Side-chain swaps in a minibinder against a RiboL-PSP-HEPN domain protein

A phenylalanine near the target's C-terminus sits among methionines and leucines, in a hydrophobic patch edged by asparagines, glutamines and arginines. This mostly helical site belongs to a RiboL-PSP-HEPN domain-containing protein from Bacteroidota, and the binder is a 73-residue, three-helix miniprotein. All structures and outcomes here come from computation, not experiment.

Target sequence: MSNHSKEYNNIDEMLIASQTMRNYQLMHNAIRNDYIVLLEITGKSQENQKSFDALYRACIISMFSLVESDIYGLNVLDPYPNYSDKHDFTSKLEKTFKQISRTWEKEEIKQQYFYSCKPQLKVLKRMRDEIIHPKEISHIHIATETKFKELKAVFNDYDSFINDLMNNFFLSTKINLFK

Starting binder: MTENERKQKIVLRNLEEIIESNLELIWQGGTITKEQAEEVLAEVRAILKTPPVDDARKVIKVIKDLLEALLNQ

The predicted pose of the binder on its target:
């Protein structure tokens, strides 16, 4: 079974899909651009440890605003079966990008990201949850140069993955011209 | 103008914005130069301004073929 591309059969479906794609890209770009600015400000704060710690924690939190917005927006466009916003983060992440990469014929890109990079994203997700709902002092993660470099690497890997998926994003969608 | 023609025009306008955003991300990522992205976008805009056919699906196919050709240099 090789057919898994999304098809749009009439103008109303194309209208909804194009609006959804546009809205997804507007949201993604706005959140991504703000996050890059935050990373730059954080990098410049390293000589003031209190600022570095606070901004580092903000970077961890804000990264998951980007990731969760992408998960939501991609499921509005092309939901995996039985999608629920209340599903576990790891499950949503995996199912969302499995569905989308199949639809856009980018499965190898997804497999490389999941193998090489997703474990580190999951570590950051746990740190974000601890920062948001702290139960002990170790949950208030403090910054080091090494930890900040690791955070930037996780973002760069995710960003490259999304950019590779979104390269020809519109053009990977199939439209039935003759049915 | 019919309602169907109006909807097609909206689809094509949304397409222009989608392509602009994609190309901006691609050149910021370094795959192509800013000048290459601007040239591709200008060609897309010319097609959308004077569509070669009156079926949005076929216009989308023309644009898809153009972008694949330009981005795979």
């Amino acid at each position: 079974m090789s057919n898994h591309s999304k098809e749009y059969n009439n103008i109303d479906e194309m209208l909804i899909a194009s609006q959804t794609m546009r809205n997804y890209q507007l949201m993604h770009n706005a959140i991504r651009n703000d996050y890059i600015v935050l990373l730059e400000i954080t990098g410049k704060s390293q000589e003031n440890q209190k600022s570095f710690d606070a901004l580092y924690r903000a970077c961890i939190i804000s990264m998951f605003s980007l990731v969760e917005s992408d998960i939501y927006g991609l499921n509005v466009l092309d939901p995996y079966p039985n999608y629920s916003d209340k599903h576990d983060f790891t499950s949503k992440l995996e199912k969302t990008f499995k569905q989308i990469s199949r639809t856009w014929e980018k499965e190898e890109i997804k497999q490389q990201y999941f193998y090489s990079c997703k474990p580190q994203l999951k570590v950051l997700k746990r740190m974000r949850d601890e920062i948001i709902h702290p139960k002990e002092i170790s949950h208030i993660h403090i910054a080091t140069e090494t930890k900040f470099k690791e955070l930037k690497a996780v973002f760069n890997d995710y960003d490259s993955f999304i950019n590779d998926l979104m390269n020809n994003f519109f053009l990977s969608t199939k439209i039935n011209l003759f049915k | 103008m019919t309602e169907n023609e109006r909807k097609q025009k909206i689809v094509l306008r949304n397409l222009e914005e989608i392509i602009e955003s994609n190309l901006e991300l691609i050149w910021q990522g370094g795959t192509i130069t800013k000048e290459q992205a601007e040239e591709v976008l200008a060609e897309v805009r010319a097609i959308l301004k004077t569509p070669p056919v009156d079926d949005a699906r076929k216009v989308i196919k023309v644009i898809k073929d153009l972008l694949e050709a330009l981005l795979n240099q």

The binder's helix 1 runs along the target from I11 to R32, while helix 3 lies against the target's C-terminal stretch from F170 onward. Each step makes swaps in the baseline, meaning the best binder so far.

The first step, L to I at position 25, comes out behind in the prediction and is dropped. Leucine at this helix 1 position rests against target R32, whereas isoleucine only grazes target N163. Its earlier branch may point it away from the arginine.

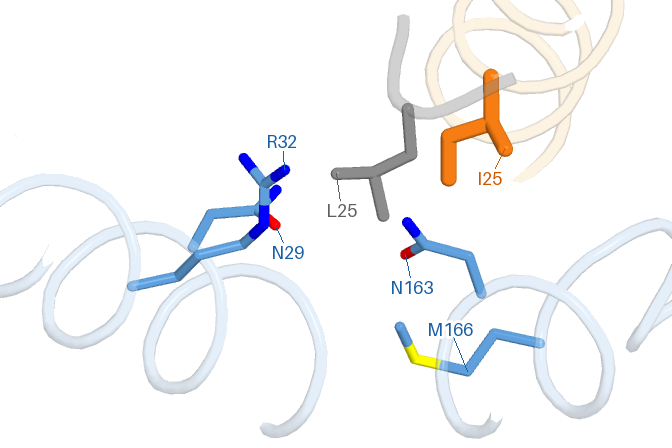
L to I at position 25 near target N29, R32, N163 and M166, with the old side chain gray, the new one orange and target residues blue. Dashes in these pictures mark polar contacts in a single prediction; a bond that most other predictions lack is treated as absent in the text.

Q to N at position 8, E to P at position 17 and E to P at position 68 are together predicted to destabilize the complex severely. In the baseline, which stays, binder Q8 meets target I11, E17 forms a salt bridge with target R22, and E68 brushes target L171. The variant has no reliable placement. Prolines in helices 1 and 3 and the removal of the salt bridge are plausible causes.

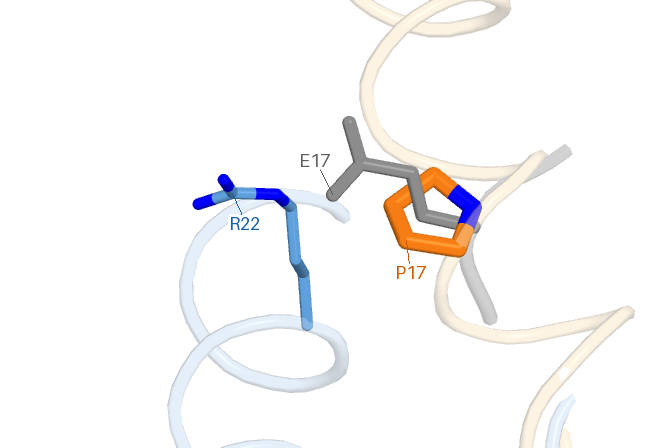
E to P at position 17 beside target R22, with the variant laid onto the baseline's pose.

With S to L at position 21, computed binding goes up. The helix 1 serine hardly reaches target Q25 and N29. Leucine packs against both and against target L26, and its backbone hydrogen-bonds to N29. Binder L25 also gains target N29, although I60 leaves target F170. The larger nonpolar side chain probably fills space that serine leaves open, and it joins the baseline.

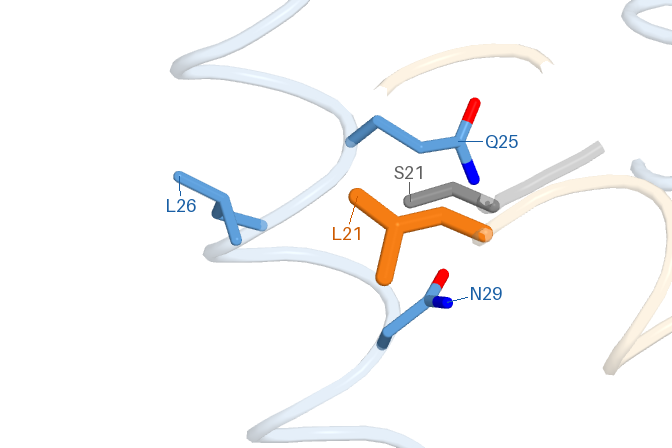
S to L at position 21, with target Q25, L26 and N29.

Pairing L to F at position 25 with I to S at position 63 puts the design far behind in the prediction, and neither is kept. Binder L25 lies against target N29 and R32, while I63 in helix 3 has no lasting target contact. The variant cannot be placed with confidence. The ring may crowd the interface, or serine may weaken the binder's own packing.

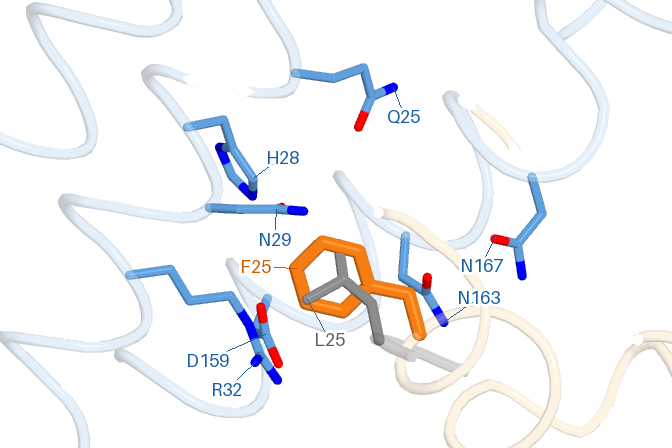
L to F at position 25, with target residues including H28, N29, R32 and N163.

L to Y at position 71 leaves computed binding about level. Leucine, at the end of helix 3, has no steady partner here, while tyrosine reaches target N167 and N168, and binder R57 picks up target F178. The added contacts bring no clear benefit, so leucine stays.

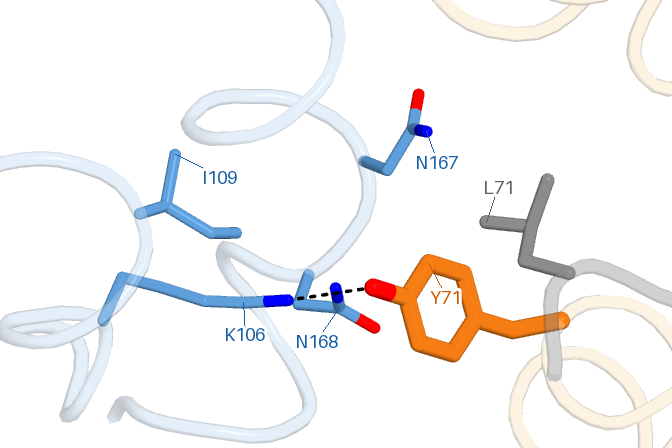
L to Y at position 71, with target K106, I109, N167 and N168.

A variant with N to R at position 22 and K to V at position 64 is predicted to bind more tightly. In helix 1, asparagine hydrogen-bonds to target Q25. Arginine instead lies along target Q25 and M166 and hydrogen-bonds to N167 and to the side chain and backbone of N163. Its reach and donor groups seem suited to these amides. In helix 3, K64 by now only skims target L171, whereas valine meets target F170 and K174. Binder E68 replaces L67 against target L171. Both swaps enter the baseline, their separate shares unknown.

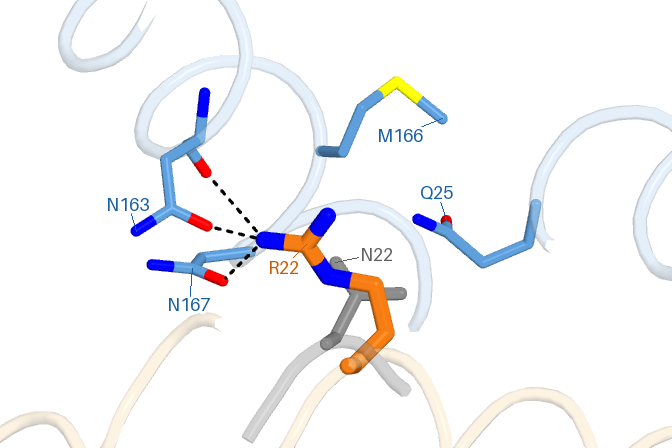
N to R at position 22, with target Q25, N163, M166 and N167.

I to F at position 18 with I to V at position 19 makes little difference to the prediction. In the middle of helix 1, F18 keeps target M21 and F170 but trades target R22 for Q25 and M166, apparently an even exchange. V19 just brushes target F170, where isoleucine has no steady contact. The baseline is unchanged.

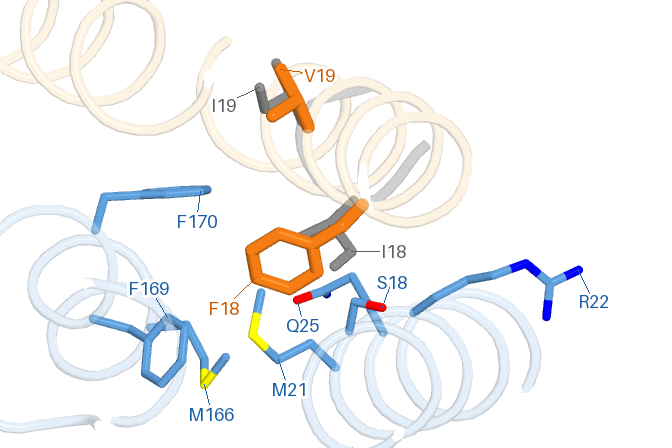
I to F at position 18 and I to V at position 19, with target residues including M21, R22, Q25, M166 and F170.

After L to F at position 21 and E to D at position 24, computed binding goes down, and both are discarded. The ring keeps target Q25 and L26 but loses leucine's packing and backbone hydrogen bond with N29. Aspartate, shorter than glutamate, loses a hydrogen bond to target N33. Either loss along helix 1 could be responsible.

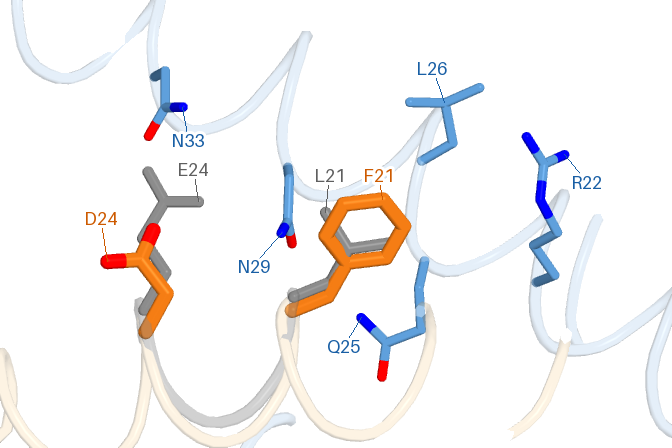
L to F at position 21 and E to D at position 24, with target R22, Q25, L26, N29 and N33.

P to M at position 51 comes out roughly even in the prediction and is not adopted. Neither residue at this loop position holds a target contact. Elsewhere, binder R22 loses its bond to target N167 and V64 leaves target F170, without evident cost.

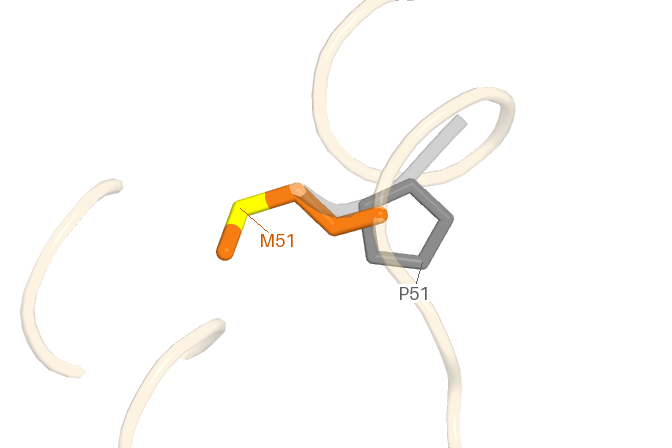
P to M at position 51, with no target residue near enough to draw.

With I to M at position 19 and K to F at position 61, predicted binding is essentially unchanged, and the baseline stands. Methionine, like isoleucine, finds no steady partner. In helix 3, phenylalanine rests on target F178 just as lysine does, so a ring seems to add little there.

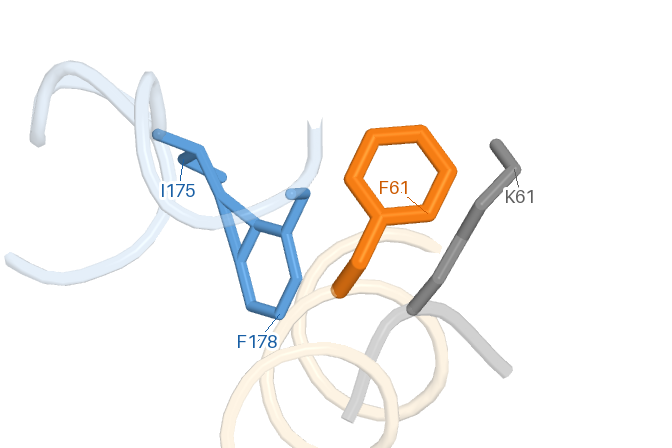
K to F at position 61, with target I175 and F178.

I to L at position 19, V to K at position 64 and L to F at position 67 are jointly predicted to stabilize the complex. L19 settles against target F170, which isoleucine does not steadily reach. The restored K64 meets target L171 in place of valine's F170 and K174. F67 keeps leucine's contact with target F170 and adds N167 and L171. Binder L15 and I18 also gain target F169. Fuller cover of the hydrophobic patch is a likely explanation, though no single swap can be credited. All three pass into the baseline.

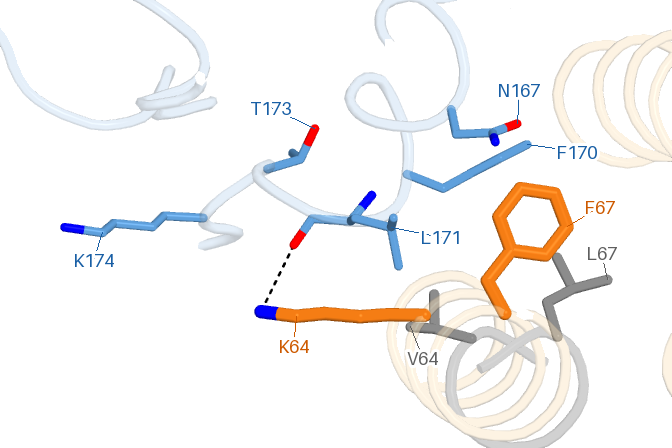
V to K at position 64 and L to F at position 67, with target N167, F170, L171, T173 and K174.

N to Q at position 4 plus I to L at position 26 hardly moves computed binding, and neither is retained. Early in helix 1, both amides merely graze target I11. At its far end, leucine touches target N167 more lightly than isoleucine does. Binder Q28 loses a hydrogen bond to target R32 and L71 leaves target N167, suggesting that these edge contacts matter little.

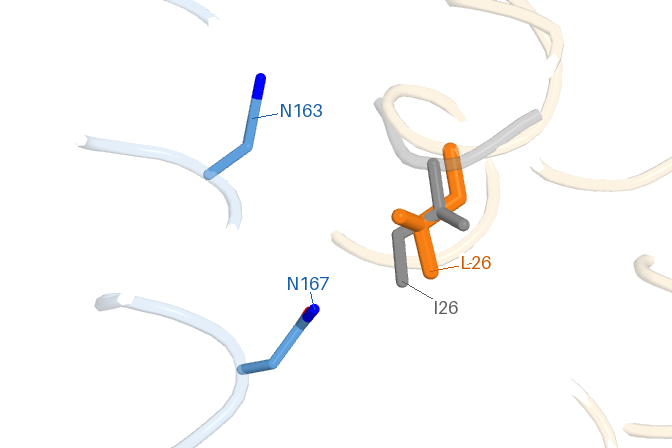
I to L at position 26, with target N163 and N167.

The variant with V to E at position 11 and L to R at position 19 is predicted to bind far more weakly and is set aside. Binder V11 sits on target M14 and L15, and L19 on target F170. No dependable arrangement emerges after the swaps, probably because they bring charges to nonpolar surfaces.

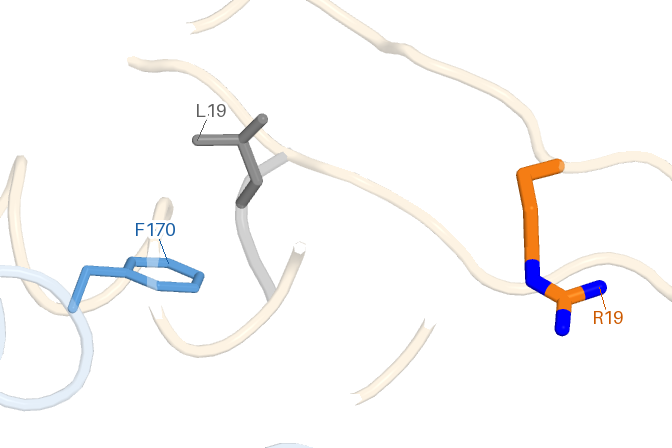
L to R at position 19 beside target F170, with the variant superimposed on the baseline's pose.

Combining N to Q at position 4, K to E at position 49 and P to M at position 51 sends computed binding sharply down, so the baseline holds. Position 4 trades a faint touch on target I11 for one on F178, while positions 49 (helix 2) and 51 stay off the target. Binder K7 loses target L15, and binder L15 and I18 lose target F169. The charge reversal is a suspect, since the other swaps appeared in neutral steps, but the contacts do not explain so large a drop.

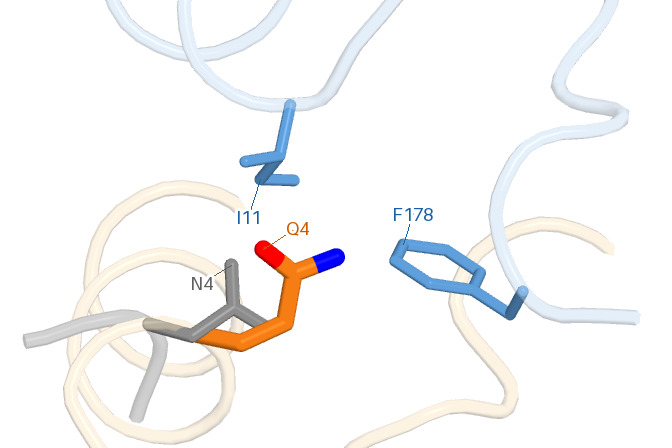
N to Q at position 4, with target I11 and F178.

N to E at position 14, L to I at position 19 and R to L at position 22 come out far behind in the prediction and are dropped. Binder N14 hydrogen-bonds to target S18 and lies against target R22, L19 covers target F170, and binder R22 bonds to target Q25, N163 and N167. The variant has no trustworthy pose. Leucine's side chain cannot make arginine's hydrogen bonds, which may be part of the reason.

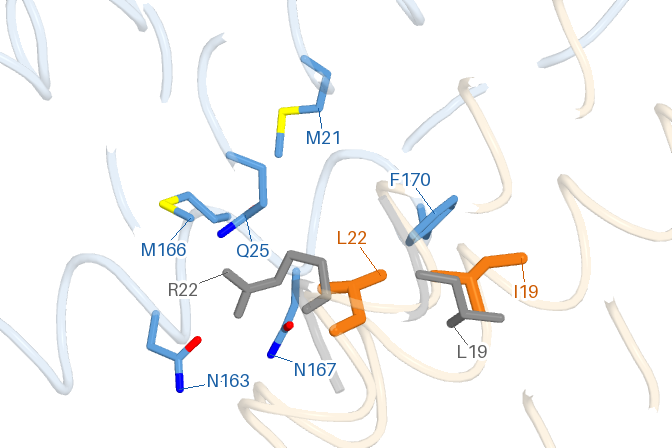
R to L at position 22 and L to I at position 19, overlaid on the baseline's pose near target Q25, N163, N167 and F170.

L to K at position 19, R to L at position 22 and L to K at position 71 are predicted to destabilize the complex greatly, and none is kept. The baseline's L19 meets target F170, its R22 bonds to the target's amides, and its L71 rests on target N167. The variant's placement is uncertain. Charge beside F170 and missing hydrogen bonds could both contribute.

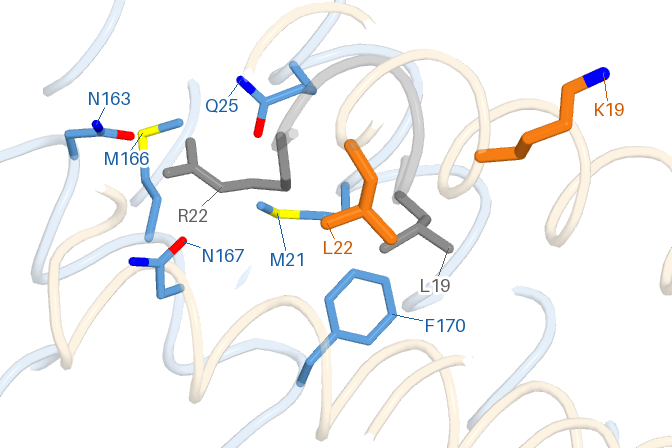
R to L at position 22 and L to K at position 19, overlaid on the baseline's pose near target Q25, N163, N167 and F170.

The best design overall differs from the start by L19, L21, R22 and F67. It comes out far ahead of the start in the prediction, with a confidently modelled interface.

Final binder: MTENERKQKIVLRNLEEILELRLELIWQGGTITKEQAEEVLAEVRAILKTPPVDDARKVIKVIKDLFEALLNQ

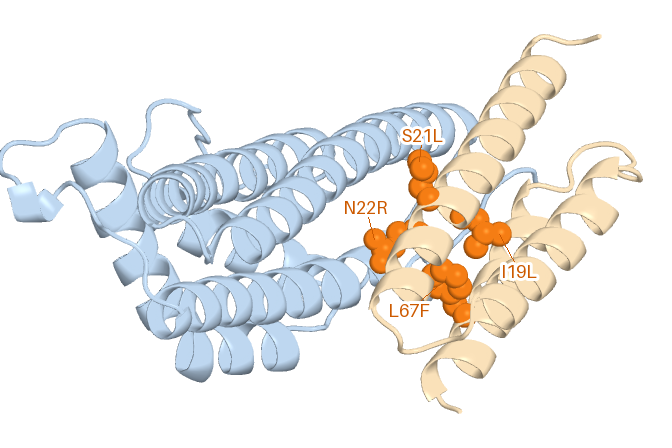
The final complex, with the target pale blue, the binder pale orange and side chains that differ from the start as orange spheres.

The predictions favor a binder whose helix 1 carries most of the interface, with nonpolar side chains at position 11 for target M14 and L15 and at positions 18 and 19 around target F170. Helix 3 completes that cover with phenylalanine at position 67. Leucine is preferred at positions 21 and 25, along target Q25 to R32, and these are the preferences supported by single swaps. On the polar side, the favored design has arginine at position 22 facing target Q25, N163 and N167, and keeps N14 for target S18 and E17 for target R22.

Extra aromatic bulk at positions 18, 61 and 71 shows no clear predicted gain. Judging from combined swaps, the predictions disfavor prolines within the helices, charges at positions 11 and 19, and leucine in place of the arginine at position 22.